Designing an antibody Fv against an Activator of Hsp90 ATPase homologue 1/2-like C-terminal domain-containing protein

A lysine stands out on this target: it sits in a loop, directly before two aspartates, offering positive charge beside negative. Nearby lie a helix with hydrophobic side chains and strands mixing greasy and charged residues. Every structure and outcome here is computed, and none is measured.

Target: MINLVSIEEISEIDASAETVFNILNDNLNYPKWSLGAEEIKQIGEGKWLTKSRIGETTVTRKEAVPNERLIFTNEGSPFSEVGEFITPKGDGVEVMVRGTLKDDSMLEKVRKPTQEFLKSLKTYAEFLESGGNPDDYNKNELITIQ

Starting Fv: VH: DVQLQESGPSLVKPSQTLSLTCSVTGDYSFMFGWSWIRKFPGNRLEYMGYVESDRDTSYNPSLKSRISITRDTSKNQYYLDLNSVTTEDTATYYCANLFLSYWGQGTLVTVSA VL: DIVLTQSPATLSVTPGNSVSLSCRASQSVEHDLHWYQQKSHESPRLLIKYVNILESGIPSRFSGSGSGTDFTLSINSVETEDFGMYFCQQRYSNHRTFGGGTKLEIK

Here is the predicted structure of the unmutated complex.
């Protein structure tokens, strides 16, 4: 019997669903805003090679429903699947990230990077929504890590 | 930096099981998944298989009845077991990460009566 | 099995000249084709991943091209440390396979 463990992390973001979705669906731009992303290269249609603090992985986009969700599958990662879900909340959105683990021994290793991902997303999305110029954005100056 | 080191016997008799250990040291927190590769006399490389989790393994079809690749993450060790060896299994055995960007130094295993 | 055929089997070159090594796959491997170098008494070293992405620390005189079934490793201005064996590898299928290798040697 095999029981897969998932993590779920949530952030409320004061930006439109469209702003958030466009950030999440622009994988090559992740190094600009995500503290965890170092390098990203495209290696096929809907497929990227990523380098991050948790390692080097391949990521395949399986589903993209505009302004609602994205689903990715992964190789070389503790996650088999990552879902990013956007729902309206107040004047902004709630974003939930669900990571399905290949085994539960990885849970502590992925929790903090997942929280940092959402914090990176929130900071950048709210910067853009307030009229910020992407060319002025510096993720290392604007994102506070606990 | 990450280091991989193969260990195990250098001589195994035919029909026995070849058992090797890969020990990983250094900053391996960014790595997930491990491979075994062998090089035969004459410079032919063969990918033997990998393990990412207890349920996520893949084996070379020509070896699938004889091979097992397992892990003990608490010891940072990964294992190769190859059953029922013959002299044709004489090779240098390497452990590596899943994407083959980090390799051990290799260990020569001779199968001889 | 996906068979990778490398040619030539041996390539003799004077340092300073440029060379190209061929890898042909028996069926499409899309971009999941990788290149390794192995010098005498050393472990293999990853040079290029996913056809044309240079591994960190590899000199820029190495480059890769191709897609599908036909792939090329190029070495611009070969240096003496470049001599050795070169292997291609595909990871498109779960049964990952290597090519038979090309020996690069001094002329």

Binder residues carry HC (heavy chain) or LC (light chain), and unprefixed residues, such as that lysine, K102, are the target's. Numbering is sequential along each chain. Each step is compared with the reference, the best design so far.

Step 1. What does HC R55S do, given that this CDR-H2 arginine lies against I2 and hydrogen-bonds to the K102 backbone? Prediction: computed binding goes down sharply, and no reliable pose emerges. Serine probably lacks the reach and charge that suit this partly acidic loop.

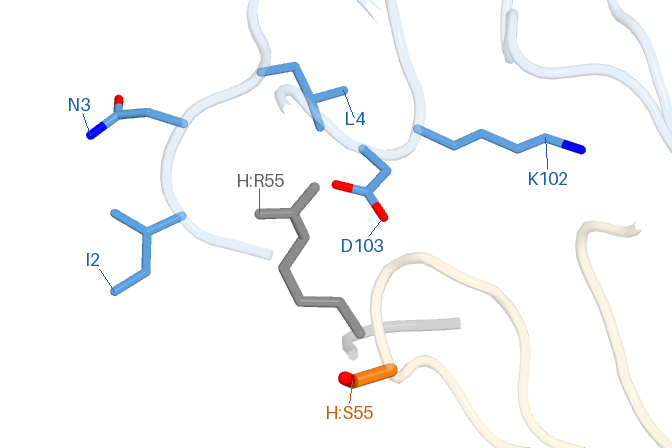
HC R55S near target I2 and K102, with the old side chain gray, the new one orange and target residues blue. Dashes in these pictures mark polar contacts in a single prediction; the discussion ignores those that don't recur across predictions.

Step 2. How does HC R55Y+HC L98E+LC Y50F fare? The arginine meets I2 and K102, the CDR-H3 leucine E75, and the CDR-L2 tyrosine I43 and L49. Prediction: it ranks far lower, with an uncertain pose. Glutamate beside E75 may be repelled, but no mutation can be singled out.

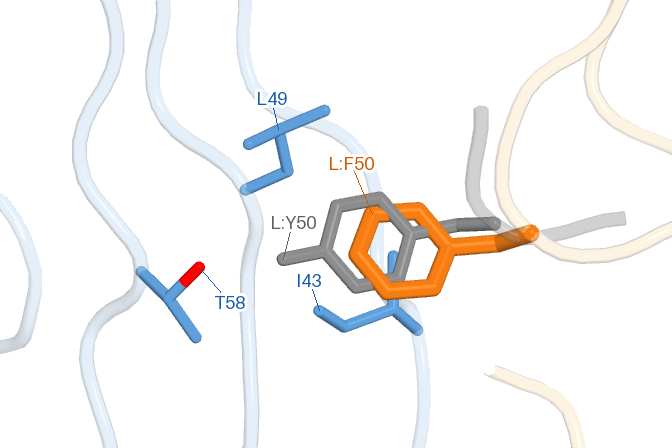
LC Y50F with target I43, L49 and T58.

Step 3. Can LC N94G matter, when this CDR-L3 asparagine has no lasting contact with the target? Prediction: the variant is expected to be a stronger binder and becomes the reference. Glycine makes no steady contact either, so contacts do not explain the gain. It may let the loop adopt a more comfortable shape.

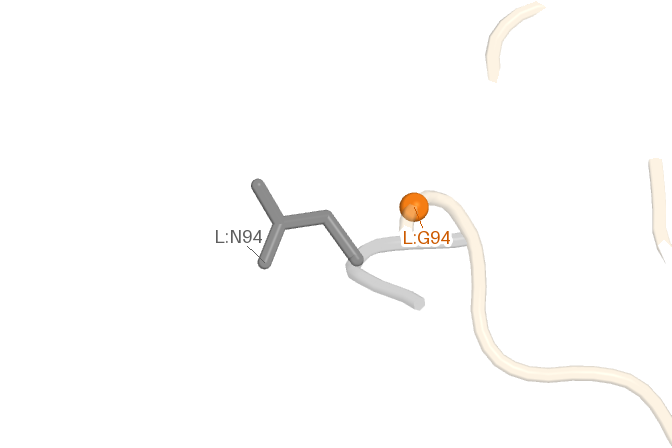
LC N94G in overlaid structures, with no target residue near enough to draw.

Step 4. What follows from HC F99S, where the CDR-H3 ring rests on T58, E75 and G76? Prediction: the mutation is computed to be strongly unfavorable, and the binder cannot be placed confidently. Serine may be too short to cover this junction of strand and loop.

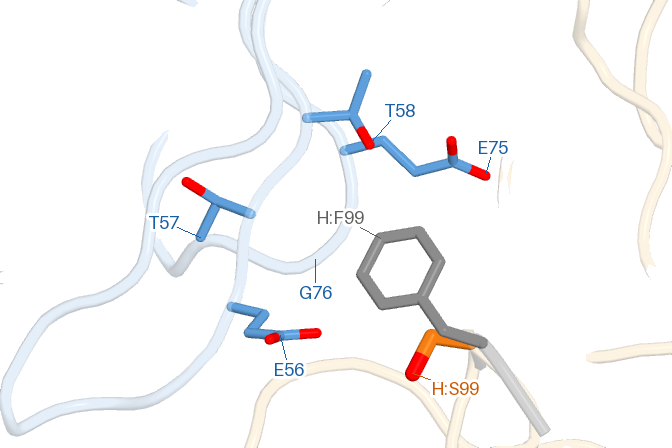
HC F99S with target T58, E75 and G76.

Step 5. And HC D56S, at a CDR-H2 aspartate without a steady target contact? Prediction: it scores far below the reference, with no dependable pose. The contacts offer no explanation, though the aspartate might help hold its own loop in shape.

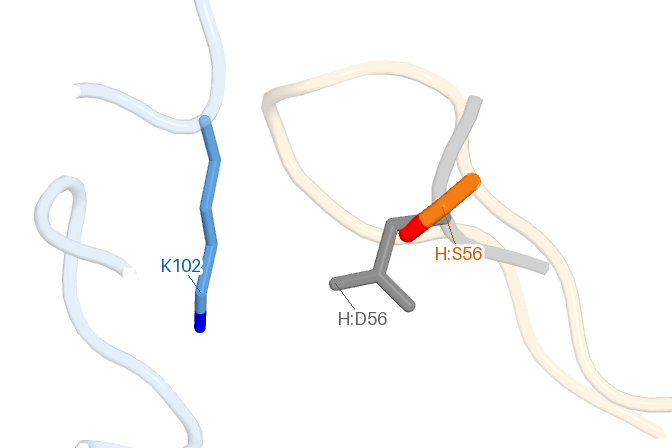
HC D56S in overlaid structures, near target K102.

Step 6. What about HC D56S+HC L98H+LC G94N? Of the old residues, only the leucine has a steady partner, E75. Prediction: computed binding falls steeply and the pose is unresolved. HC D56S does this alone, and LC G94N undoes the earlier gain, so we learn little about histidine.

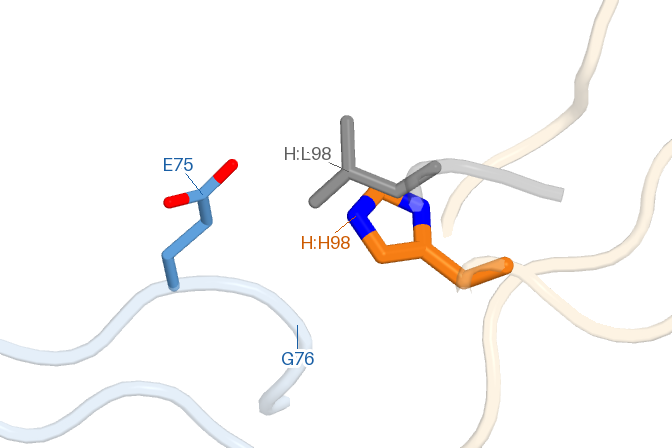
HC L98H beside target E75 and G76.

Step 7. How does LC Y50K behave, replacing the ring that lies on I43 and L49? Prediction: a much weaker binder is expected, with no trustworthy pose. A flexible, charged lysine is probably a poor cover for these hydrophobic strand residues.

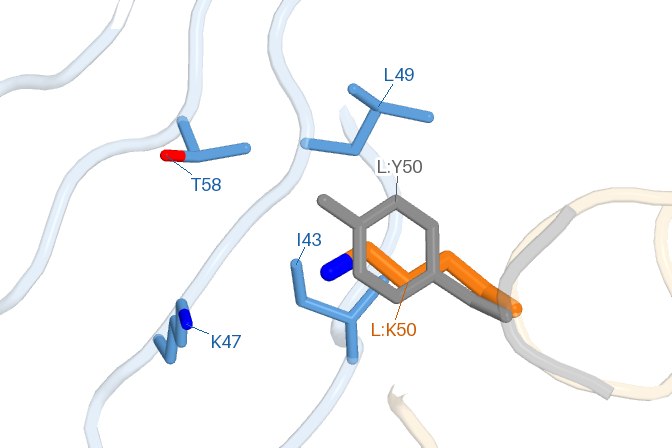
LC Y50K in overlaid structures, with target I43, K47, L49 and T58.

Step 8. What happens with HC S29D+HC F30T+HC R55F? In CDR-H1, the serine grazes M106 and the phenylalanine contacts I54, M106 and K109, while the arginine now rests on I2. Prediction: the design ranks much lower. HC D29 has no steady partner, HC T30 keeps only I54, HC F55 still meets I2, and HC F32 loses its contact with D103. Losing hold of the helix is a plausible cause, though not an isolated one.

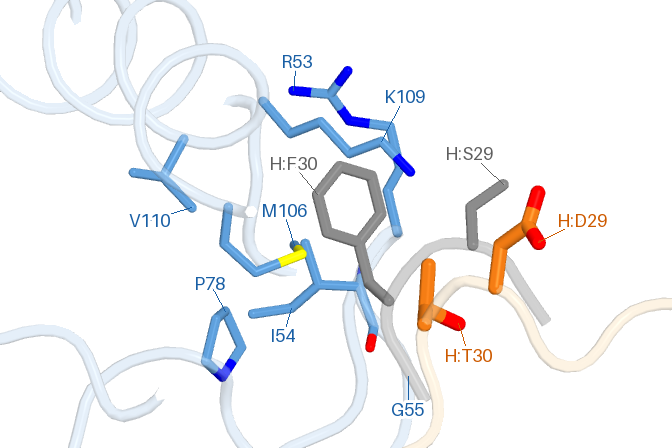
HC F30T and HC S29D with target I54, M106 and K109.

Step 9. Where does HC S29A+HC F32L+HC S53G lead? HC S29 skims M106, HC F32 covers G76, S77, P78, K102 and D103, and HC S53 leans on K102. Prediction: it scores above the reference and replaces it. HC A29 brushes M106 and K109, HC L32 nestles against P78 and M106, and HC G53 lightly touches K102 and D103. HC D54 gains a backbone-to-backbone hydrogen bond with K102, despite nearing the like charges of D103 and D104. Meanwhile HC L98 loses E75 and HC F99 loses T58. Smaller side chains may let the backbones approach, but the credit belongs to the set.

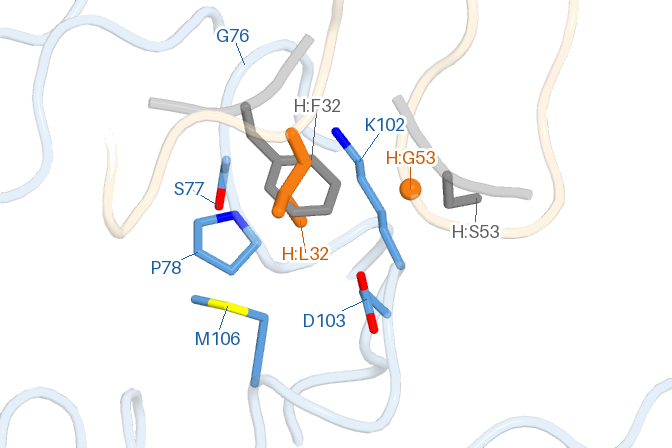
HC F32L and HC S53G with target P78, K102, D103 and M106.

Step 10. What comes of HC R55Y+HC L98W+LC H31R? All three old residues make only glancing contacts: the arginine with I2, L4 and D104, the leucine with G76, and the CDR-L1 histidine with I43. Prediction: the set is computed to be highly unfavorable, leaving the pose in doubt. Crowding or the charge lost near D104 could be responsible.

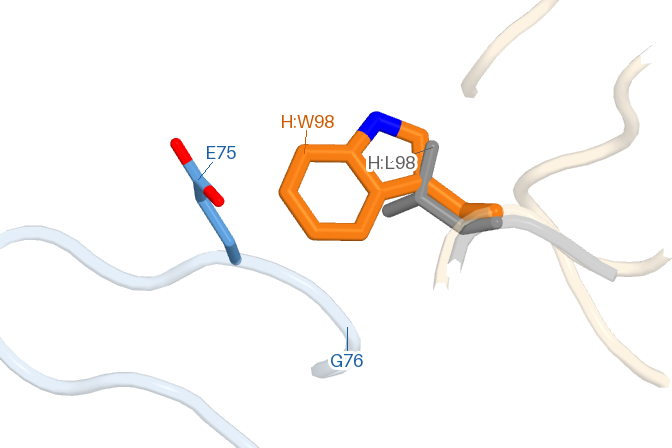
HC L98W in overlaid structures, with target E75 and G76.

Step 11. How about HC G53S+HC L98V+LC I53P? The glycine skims K102 and D103, the leucine skims G76, and the CDR-L2 isoleucine sits against K41. Prediction: it ranks far below the reference, without a convincing pose. Proline may distort CDR-L2, or serine may hinder the approach to K102.

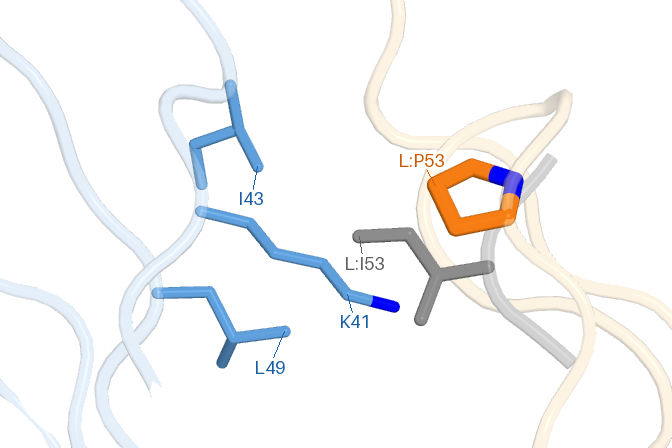
LC I53P with target K41, I43 and L49.

Step 12. What does CDR-H2 make of HC G53D+HC D54S+HC R55W? The glycine borders K102 and D103, the aspartate bonds to the K102 backbone and presses on D103, and the arginine brushes I2, L4 and D104. Prediction: computed binding drops a long way, and no pose is secure. Serine could in principle keep a backbone bond, so the lost glycine or arginine may matter more, but the effects are entangled.

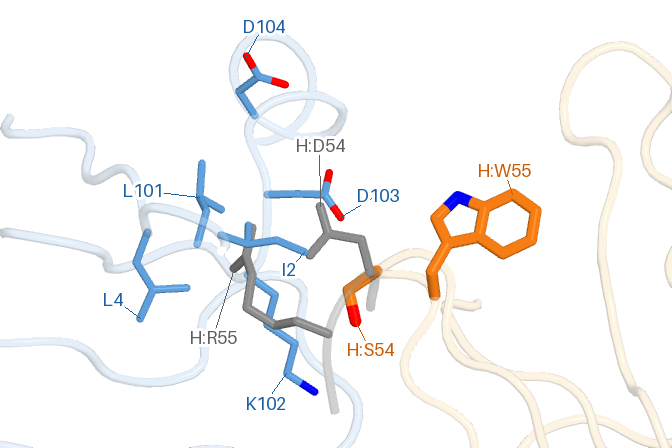
HC D54S and HC R55W with target K102, D103 and D104.

Step 13. What results from HC F30G+HC E52R+LC K49R? The ring spans I54, P78, M106 and K109. The CDR-H2 glutamate bonds to the G76 backbone and pairs with K102, while the framework lysine touches L49 and pairs with E56. Prediction: the variant is expected to bind far more weakly, and its placement is unclear. Removing the ring and setting a positive charge against K102 are both likely costs.

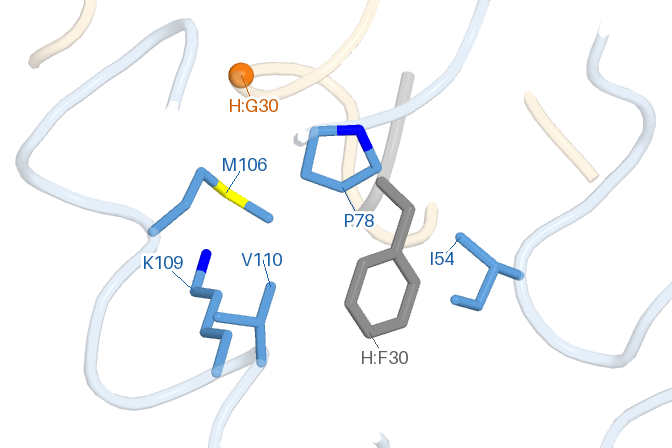
HC F30G in overlaid structures, with target I54, P78, M106 and K109.

Step 14. How does HC L32P+HC R55G+HC L98F turn out? HC L32 lies on P78 and M106, HC R55 grazes I2, L4 and D104, and HC L98 grazes G76. Prediction: it scores much lower and yields no reliable pose. Proline and glycine could each disturb a binding loop, though neither is tested alone.

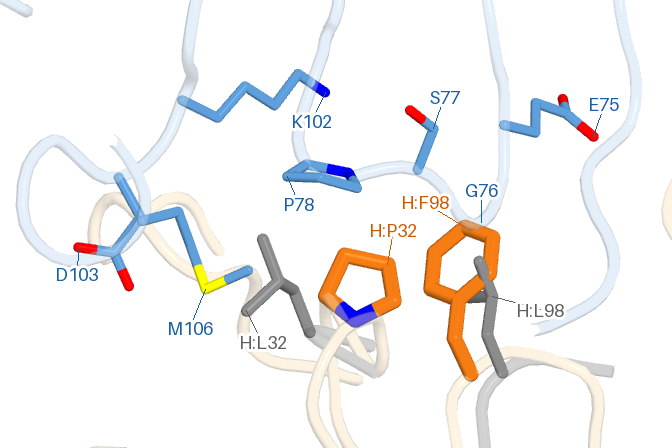
HC L32P and HC L98F with target G76, P78 and M106.

Step 15. What of HC Y28L+HC S58Y+HC F99Q? The first two positions have no steady partners, and the phenylalanine rests on E75 and G76. Prediction: computed binding goes up, giving a new reference. HC L28 and HC Y58 still lack steady contacts, and HC Q99 just reaches E56 and G76. HC F30 adds V110, and HC L32 adds D103. CDR-H1 may be better seated, though no single mutation can claim this. The ring at HC 99 is dispensable in this setting, perhaps because glutamine has more reach than serine.

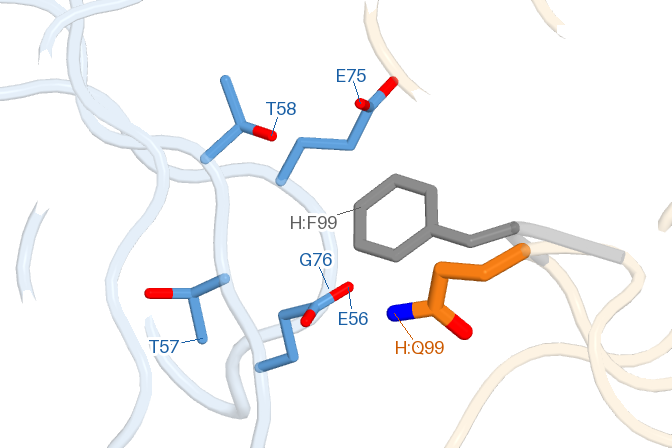
HC F99Q with target E56, E75 and G76.

The best design combines the mutations of steps 3, 9 and 15. It ranks far above the start, with a confidently predicted interface.

Final Fv: VH: DVQLQESGPSLVKPSQTLSLTCSVTGDLAFMLGWSWIRKFPGNRLEYMGYVEGDRDTYYNPSLKSRISITRDTSKNQYYLDLNSVTTEDTATYYCANLQLSYWGQGTLVTVSA VL: DIVLTQSPATLSVTPGNSVSLSCRASQSVEHDLHWYQQKSHESPRLLIKYVNILESGIPSRFSGSGSGTDFTLSINSVETEDFGMYFCQQRYSGHRTFGGGTKLEIK

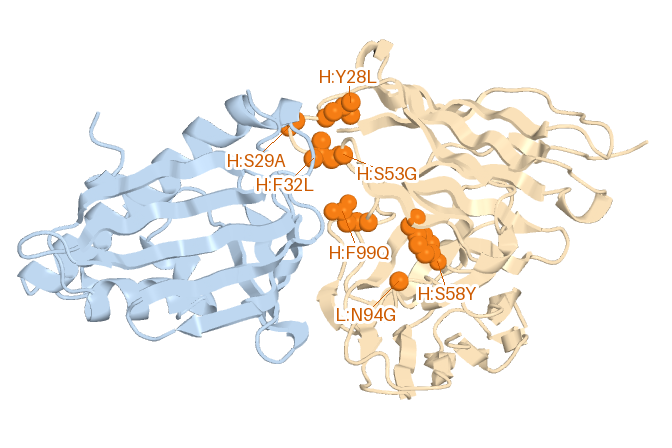
The final complex, with the target pale blue, the binder pale orange and side chains that differ from the start as orange spheres.

What does this target want? The predictions favor hydrophobic cover for its helix and neighboring loops: an aromatic HC F30 across I54, P78, M106, K109 and V110, with HC L32 alongside. On the strands, they favor a ring at LC Y50, which covers I43 and L49 and hydrogen-bonds to T58, flanked by LC H31 and a hydrophobic LC I53.

Around the K102 loop, the favored design matches charges and bonds to the backbone. HC E52 pairs with K102, HC R71 with D103, and HC R55 with D104 while also bonding to the L101 backbone. HC D54 bonds to the backbone of K102 and D104, next to a compact HC G53. On the strands, LC K49 pairs with E56. Most of these roles are inferred from the modelled contacts, without a single-mutation test.

The predictions also favor keeping HC D56 and LC G94, although neither steadily touches the target. They argue against lysine at LC 50, serine at HC 99 and replacing HC R55, since every variant lacking that arginine ranks far lower. Less certainly, they discourage shrinking HC F30, reversing the charge at HC E52 and placing proline at HC 32 or LC 53.